Target, an ankyrin from Tuberaceae: MGRIGALKILLERPDIDVNVENQKQESPLQHLLGKGDEATLRALLQDKRVDVNRPSKNGRAPIHEAIRRNRTIILGMLMEDSRINVNSVGHGGWAPLHLAIRMRNDKAFHMALEHPDINVNAQDESGQTPLHFAVRWEVAHMLVALVKRRDVKFDLTNIFGRTAFKYAVESGQVELAQLFPPDAGRV

Starting binder, a nanobody (VHH): QVQLVESGGGLVQAGGSLRLSCAASGRTFLIHEMGWFRQAPGKERDIVAAILVPTGSTYYADSVKGRFTISRDNAKNTVYLQMNSLKPEDTAVYYCNADYDDLDDYSSLSSWGQGTQVTVSS

Backbone model:
């Protein structure tokens, strides 16, 4: 009778708060995510009362923590859950794609990019898109993946007035600039 | 973190000049781009000019091209906005922003100053 058995008994109660925070201000979901306890977290996600988007005390949603901690299997469980907001923003206005690119997390990046509801054009607090991030952090293979998306927008500018292409050129990133299509964001 | 202190604002007649300064302190080695923004009452904050630290490449909004010049003193981590041929429509609070690399905690990429008032009278 492990942690899962005790959890199942507790979840049989209709009047409990399944999102109650511990002493570290972690919901049960956030706690299990931090531990990497995949089996118990899978059991918890079966309960419809669970808030799969509830931020931690640091303001980071479960999807961000899964990316940050490189919890790939847990990230997959969250991404498949119909309740998930795959476009949740965290500190600095970062969406999951921003964080995956900043951390060079290939699995998280592709899992997010392939999700049907993903916003590939999310802008952080400085107006930067995933394209800007791929250039800024010099992640050529992620840039290539982004420019192939039919829904990617090349004309979005950060708060300094630069498209991702202009940013690549003006920051001296010639090799990355060459990965953009001919008409993409050259204004 | 990076702290920004603006100075140089004030009241000036149309056609006059002002020079704004934005001094950066703290973890200034993280600064990647700095810029000047302005906000008139009841309006959105708009980009005025920006400078990329590594290359010195500049950006200007169309409304200020030819009249304003952004520059940077690398040794002092200070950015200047030379504003010439000032017009009443340049009246606004001017803010400095620094965009920087967050190497440690994946949290914030920018800092704002508190702003300095520029008033251009007819």
């Amino acid at each position: 009778m492990g942690r899962i058995g005790a959890l199942k008994i507790l979840l049989e109660r209709p009047d409990i708060d399944v999102n109650v925070e511990n002493q570290k201000q972690e919901s049960p979901l956030q706690h299990l995510l931090g531990k990497g306890d995949e089996a118990t977290l899978r059991a918890l996600l079966q309960d419809k009362r669970v808030d799969v988007n509830r931020p931690s005390k640091n303001g980071r949603a479960p999807i961000h923590e899964a990316i940050r901690r490189n919890r790939t299997i847990i990230l997959g469980m969250l991404m498949e859950d119909s309740r998930i907001n795959v476009n949740s923003v965290g500190h600095g206005g970062w969406a999951p794609l921003h964080l995956a690119i900043r951390m060079r997390n290939d699995k998280a990046f592709h899992m997010a990019l392939e999700h049907p509801d993903i916003n590939v054009n999310a802008q952080d607090e400085s107006g930067q898109t995933p394209l800007h991030f791929a250039v800024r952090w010099e992640v050529a293979h992620m840039l290539v993946a982004l420019v192939k998306r039919r829904d990617v927008k090349f004309d979005l500018t950060n708060i300094f007035g630069r498209t991702a292409f202009k940013y690549a050129v003006e920051s001296g990133q010639v090799e990355l600039a060459q990965l953009f299509p001919p008409d993409a964001g050259r204004v | 973190q990076v702290q920004l202190v603006e100075s140089g604002g004030g009241l000036v007649q149309a056609g006059g000049s002002l020079r704004l300064s934005c001094a950066a302190s703290g973890r200034t080695f993280l600064i990647h781009e700095m810029g000047w923004f302005r906000q008139a009452p009841g309006k959105e904050r708009d980009i005025v000019a920006a400078i990329l630290v590594p290359t010195g490449s500049t950006y200007y909004a169309d409304s200020v091209k030819g009249r304003f010049t952004i520059s940077r003193d690398n040794a002092k981590n200070t950015v200047y906005l030379q504003m010439n041929s000032l017009k009443p429509e340049d009246t606004a609070v001017y803010y400095c922003n620094a965009d920087y690399d967050d190497l440690d905690d994946y949290s914030s990429l920018s800092s704002w100053g508190q702003g300095t008032q520029v008033t251009v009278s007819s």

The target site combines loop residues, including H91, W94, D124–S126 and N158–R162, with helical residues such as R102, R136, W137, Y167 and E170. The starting binder surrounds target F160 with E33, F37, I47, A50 and D99. Its CDR2 lies along target R162, E170 and S171, while CDR3 reaches target R136, W137 and W94. Numbering is sequential along each chain, and all substitutions are in the binder. Every structure and binding effect here comes from computation rather than experiment.

I51Q+N97F scores below the starting design, which remains the incumbent. In CDR3, F97 packs against target I159 and F160, which N97 only grazes, while Q51 in CDR2 loses a faint contact with target R162. The added packing does not explain the decline.

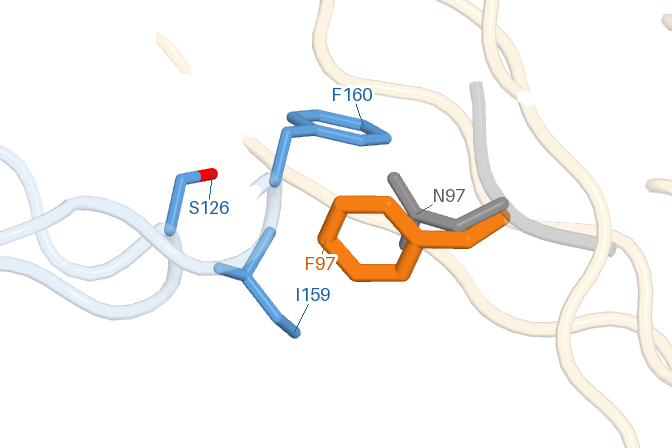
N97F beside target I159 and F160, with the old side chain gray, the new one orange and target residues blue. The close-ups each come from a single predicted structure, whose polar contacts are dashed; the text follows the consensus of the predictions, so the two can differ.

S57Y+Y106I scores about level with the incumbent and is not kept. Y57 retains the backbone hydrogen bond to target R162 but loses the bond to target E170. I106 trades the tyrosine's contacts with target L99, R102 and M103 for H91, staying on W94. Binder L109 gains packing, so gains and losses may cancel.

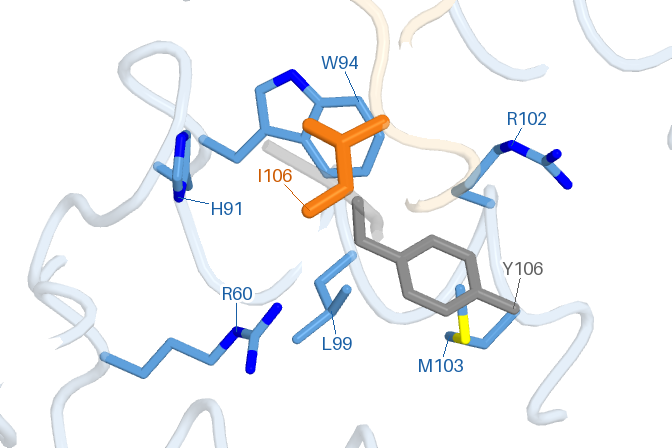
Y106I with target H91, W94, L99, R102 and M103.

D101E+Y106P is computed to be strongly unfavorable. No reliable complex emerges, so the fate of D101's salt bridge to target R136 and of Y106's packing is unknown. Proline restricts the backbone and could distort CDR3, but neither substitution is isolated.

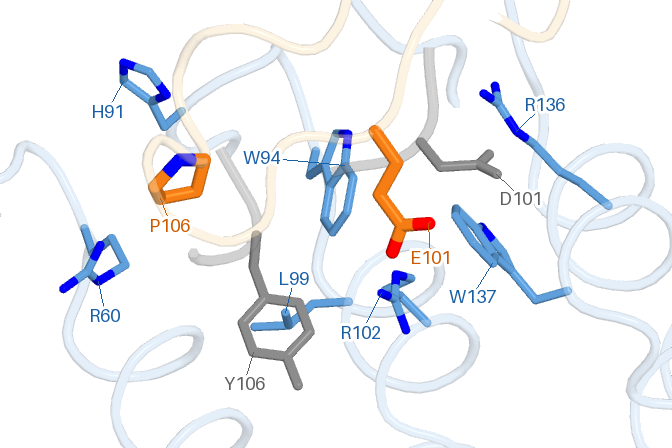
Y106P+D101E laid onto the incumbent's pose, with target W94, R102, R136 and W137.

With H32F+S57A, the modelled interaction gets stronger, and this variant becomes the incumbent. In CDR1, H32 hydrogen-bonds to target Y167, whereas F32 rests on target R136 and W137, plausibly a good setting for an aromatic ring. A57 keeps the backbone bond to target R162 and still packs on E170 without bonding to it. Binder E33 gains a hydrogen bond to target N158, and binder D101 loses its bridge to target R136.

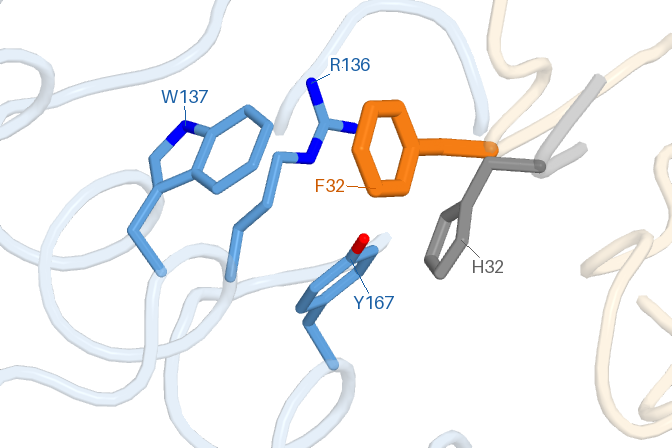
H32F with target R136, W137 and Y167.

D101E+S107V scores above the incumbent and replaces it. E101 preserves the salt bridge to target R102 and the packing on W137 that D101 has by this stage. V107 covers target H91 and W94, which serine only brushes, and binder S110 gains a backbone bond to target E125. Nonpolar contact with those rings may supply the gain. The tolerance of E101 also points to proline as the cause of the earlier collapse.

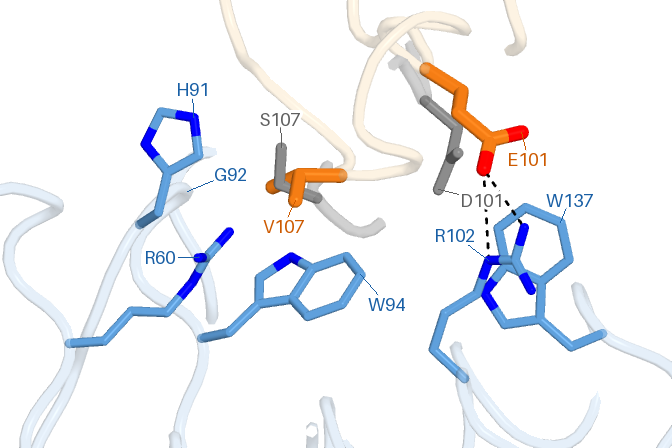
D101E+S107V with target H91, W94, R102 and W137.

L30K+Y106L+S108T is computed to be favorable and is carried forward. Position 30 has no stable target contact before or after, and position 106, by now peripheral, stays so. Where S108 only packs on target W94, T108 hydrogen-bonds to target W94 and D124 and packs on both W94 and W137. Threonine's pairing of hydroxyl and methyl is the likeliest source of the gain, though it is not tested alone.

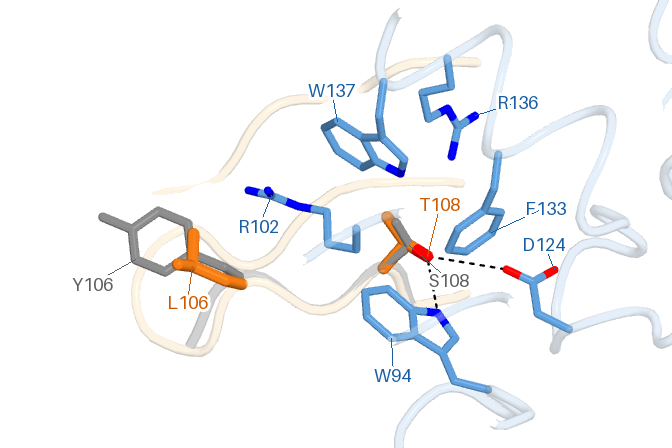
S108T+Y106L with target W94, R102, D124 and W137.

E33A+N97R+S110T scores far below the incumbent. A33 still touches target F160 but gives up the salt bridge to R162 and the hydrogen bond to N158. R97 moves from target F160 to I159 and S126, and T110 loses the backbone bond to target E125. Removing the buried-in network around E33 may matter, but several polar links disappear together.

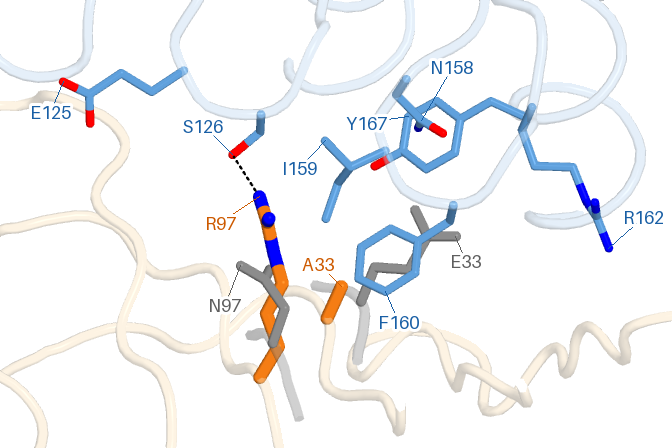
E33A+N97R with target S126, N158, I159, F160 and R162.

L106W+T108V makes the modelled interaction much weaker. W106 remains as peripheral as leucine. V108 matches threonine's shape and keeps the packing on target W94 and W137, but cannot hydrogen-bond to W94 or D124. This suggests that the hydroxyl matters, although a cost from the bulky tryptophan is possible.

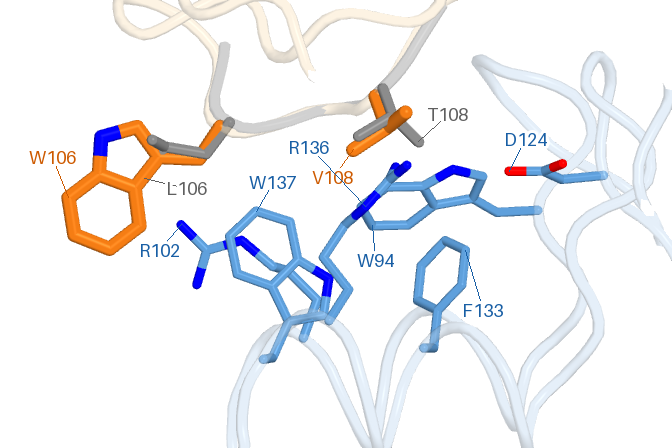
T108V+L106W with target W94, D124 and W137.

A50Y+V107L+L109D is computed to be highly unfavorable, with no dependable pose. Tyrosine could crowd target F160, leucine could fit target H91 and W94 less well than valine, and D109 would put a negative charge near target E125. These possibilities cannot be separated.

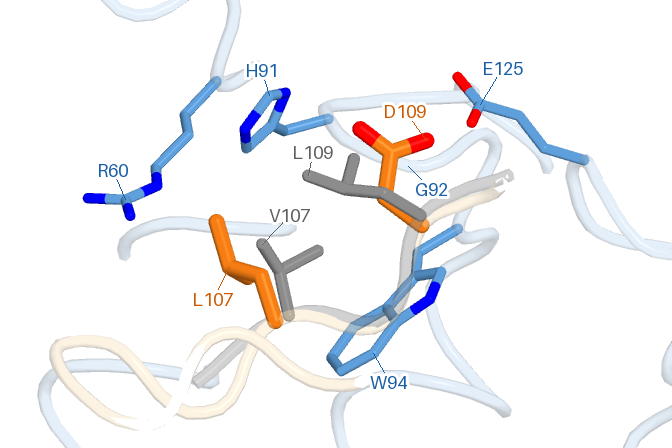
V107L+L109D laid onto the incumbent's pose, with target H91, W94 and E125.

For T55N+N97I+D99N, the modelled interaction gets weaker. N55 in CDR2 adds a hydrogen bond at target S171, and I97 adds packing on target I159. However, neutral N99 reduces the salt bridge with target R136 to a hydrogen bond, and binder E33 and A57 lose their bonds to target N158 and R162. These losses may outweigh the additions.

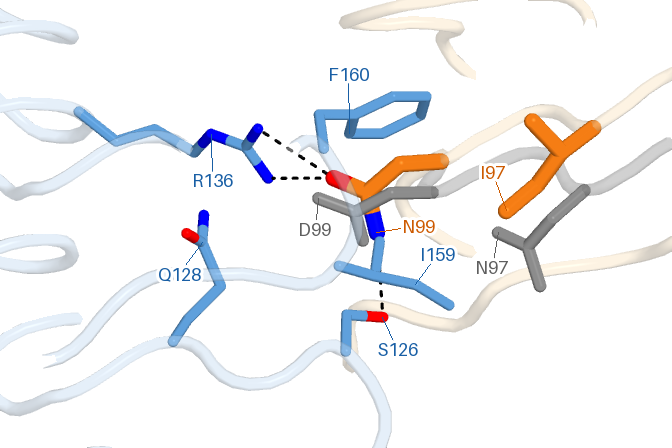
D99N+N97I with target S126, R136, I159 and F160.

G35I+E101D scores well below the incumbent and yields no credible complex. Aspartate at 101 pairs with target R102 in an earlier incumbent, so suspicion falls on G35I. Glycine sits at the edge of target F160, where a branched side chain may not fit.

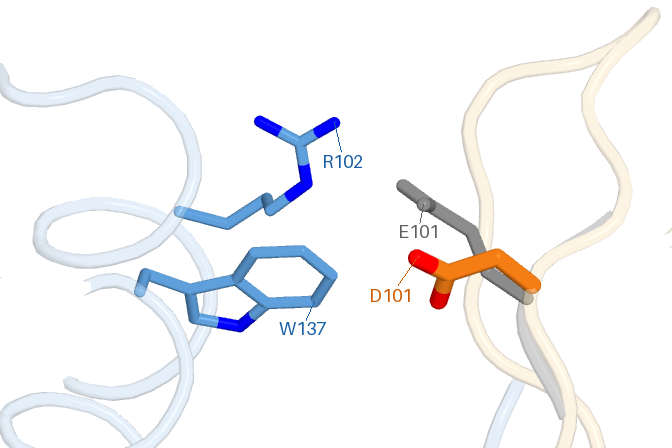
E101D laid onto the incumbent's pose, with target R102 and W137.

G35H+S110L is also computed to be strongly unfavorable. H35 packs on target F160, but binder A50 loses that contact, binder F37 leaves target I159, and binder E33 loses its bond to target N158. The ring appears to displace its neighbors. L110 also exchanges the backbone bond to target E125 for packing on S126 and I159.

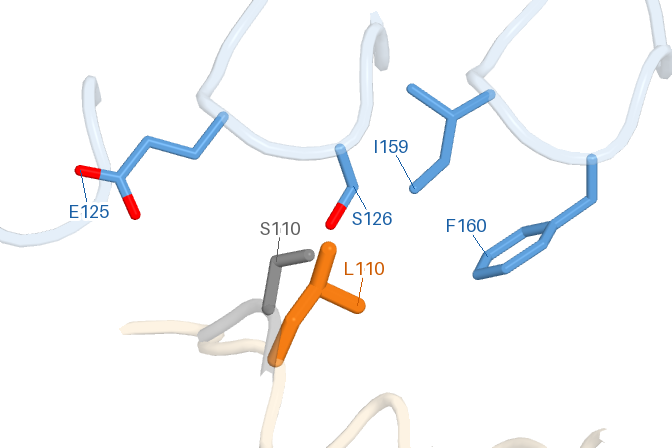
S110L with target E125, S126, I159 and F160.

With F32G+L52Q, the modelled interaction gets far weaker. Glycine removes the ring from target R136 and W137. Q52 gains a hydrogen bond to target S171 but loses leucine's contact with Y167. Both substitutions remove hydrophobic surface, which the new bond apparently cannot replace.

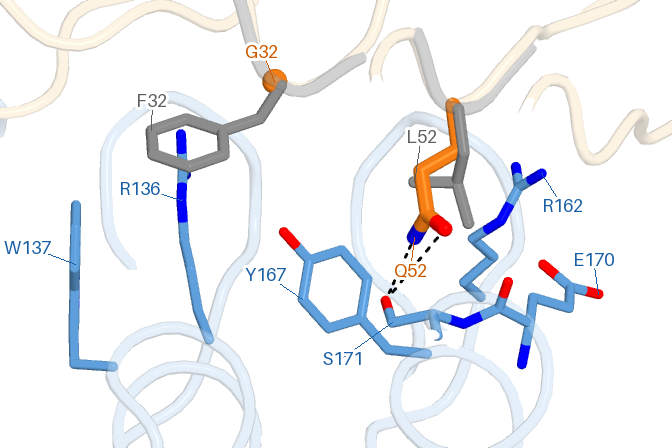
L52Q+F32G with target R136, W137, Y167 and S171.

F32E+D99Y scores below the incumbent. E32 forms a salt bridge with target R136 but leaves W137, while Y99 adds packing on target Q128 and forfeits its links to R136 and the S126 hydroxyl. Binder E101 also pairs with target R136, although binder K30 now brings a like charge close to it. Relocating the acid does not seem to recover what is lost.

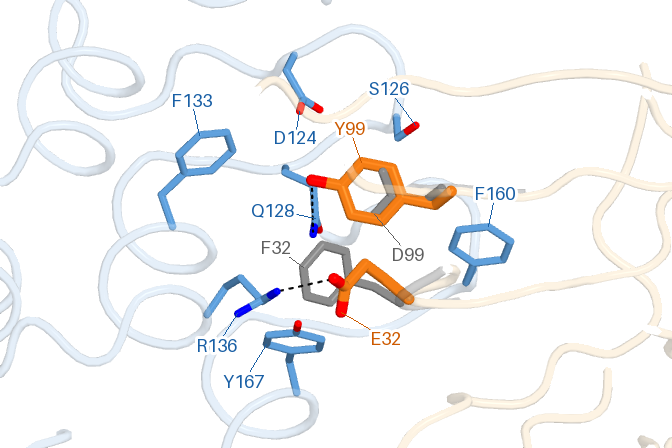
D99Y+F32E with target S126, Q128, R136 and F160.

G35Y+L52I+L109I is computed to be very unfavorable, and no trustworthy pose results. The two isoleucines keep their size but change branching, whereas tyrosine adds a large ring beside target F160. Crowding at 35 would agree with the other variants there, though none changes it alone.

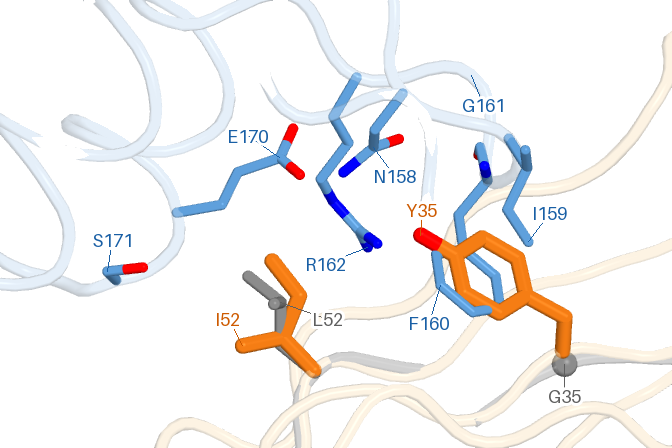
L52I+G35Y laid onto the incumbent's pose, with target F160, R162, E170 and S171.

The best design carries L30K+H32F+S57A+D101E+Y106L+S107V+S108T. It scores far above the start, and its interface is predicted with confidence.

Final binder: QVQLVESGGGLVQAGGSLRLSCAASGRTFKIFEMGWFRQAPGKERDIVAAILVPTGATYYADSVKGRFTISRDNAKNTVYLQMNSLKPEDTAVYYCNADYEDLDDLVTLSSWGQGTQVTVSS

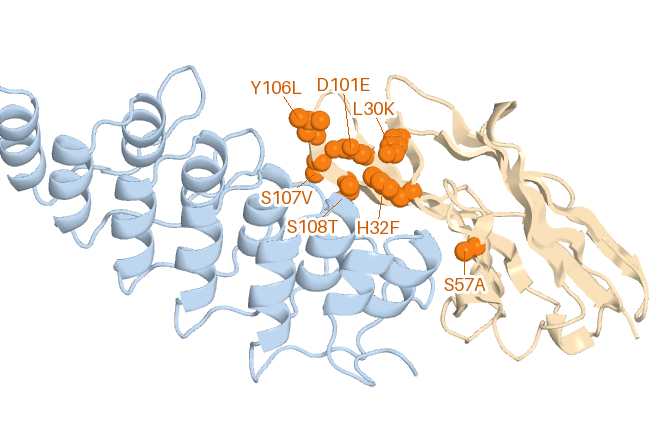
The final complex, with the target pale blue, the binder pale orange and side chains that differ from the start as orange spheres.

The predictions favor a close fit around target F160, formed by binder E33, F37, I47, A50, N97 and D99, with glycine left at 35. They favor acids at binder positions 33, 99 and 101, facing target R162, R136 and R102, respectively. Nonpolar contact comes from binder F32 on target R136 and W137, binder L52 on target Y167 and its neighbors, and binder V107 on target H91 and W94. Binder position 108 suits threonine, which both packs and hydrogen-bonds, while binder A57 and S110 supply backbone bonds to target R162 and E125.

The models argue against larger side chains at 35, 50 or 97, proline at 106, loss of the ring at 32, and removal of the charges at 33 and 99 or the hydroxyl at 108. Because every variant combines substitutions, these preferences for individual positions remain inferences.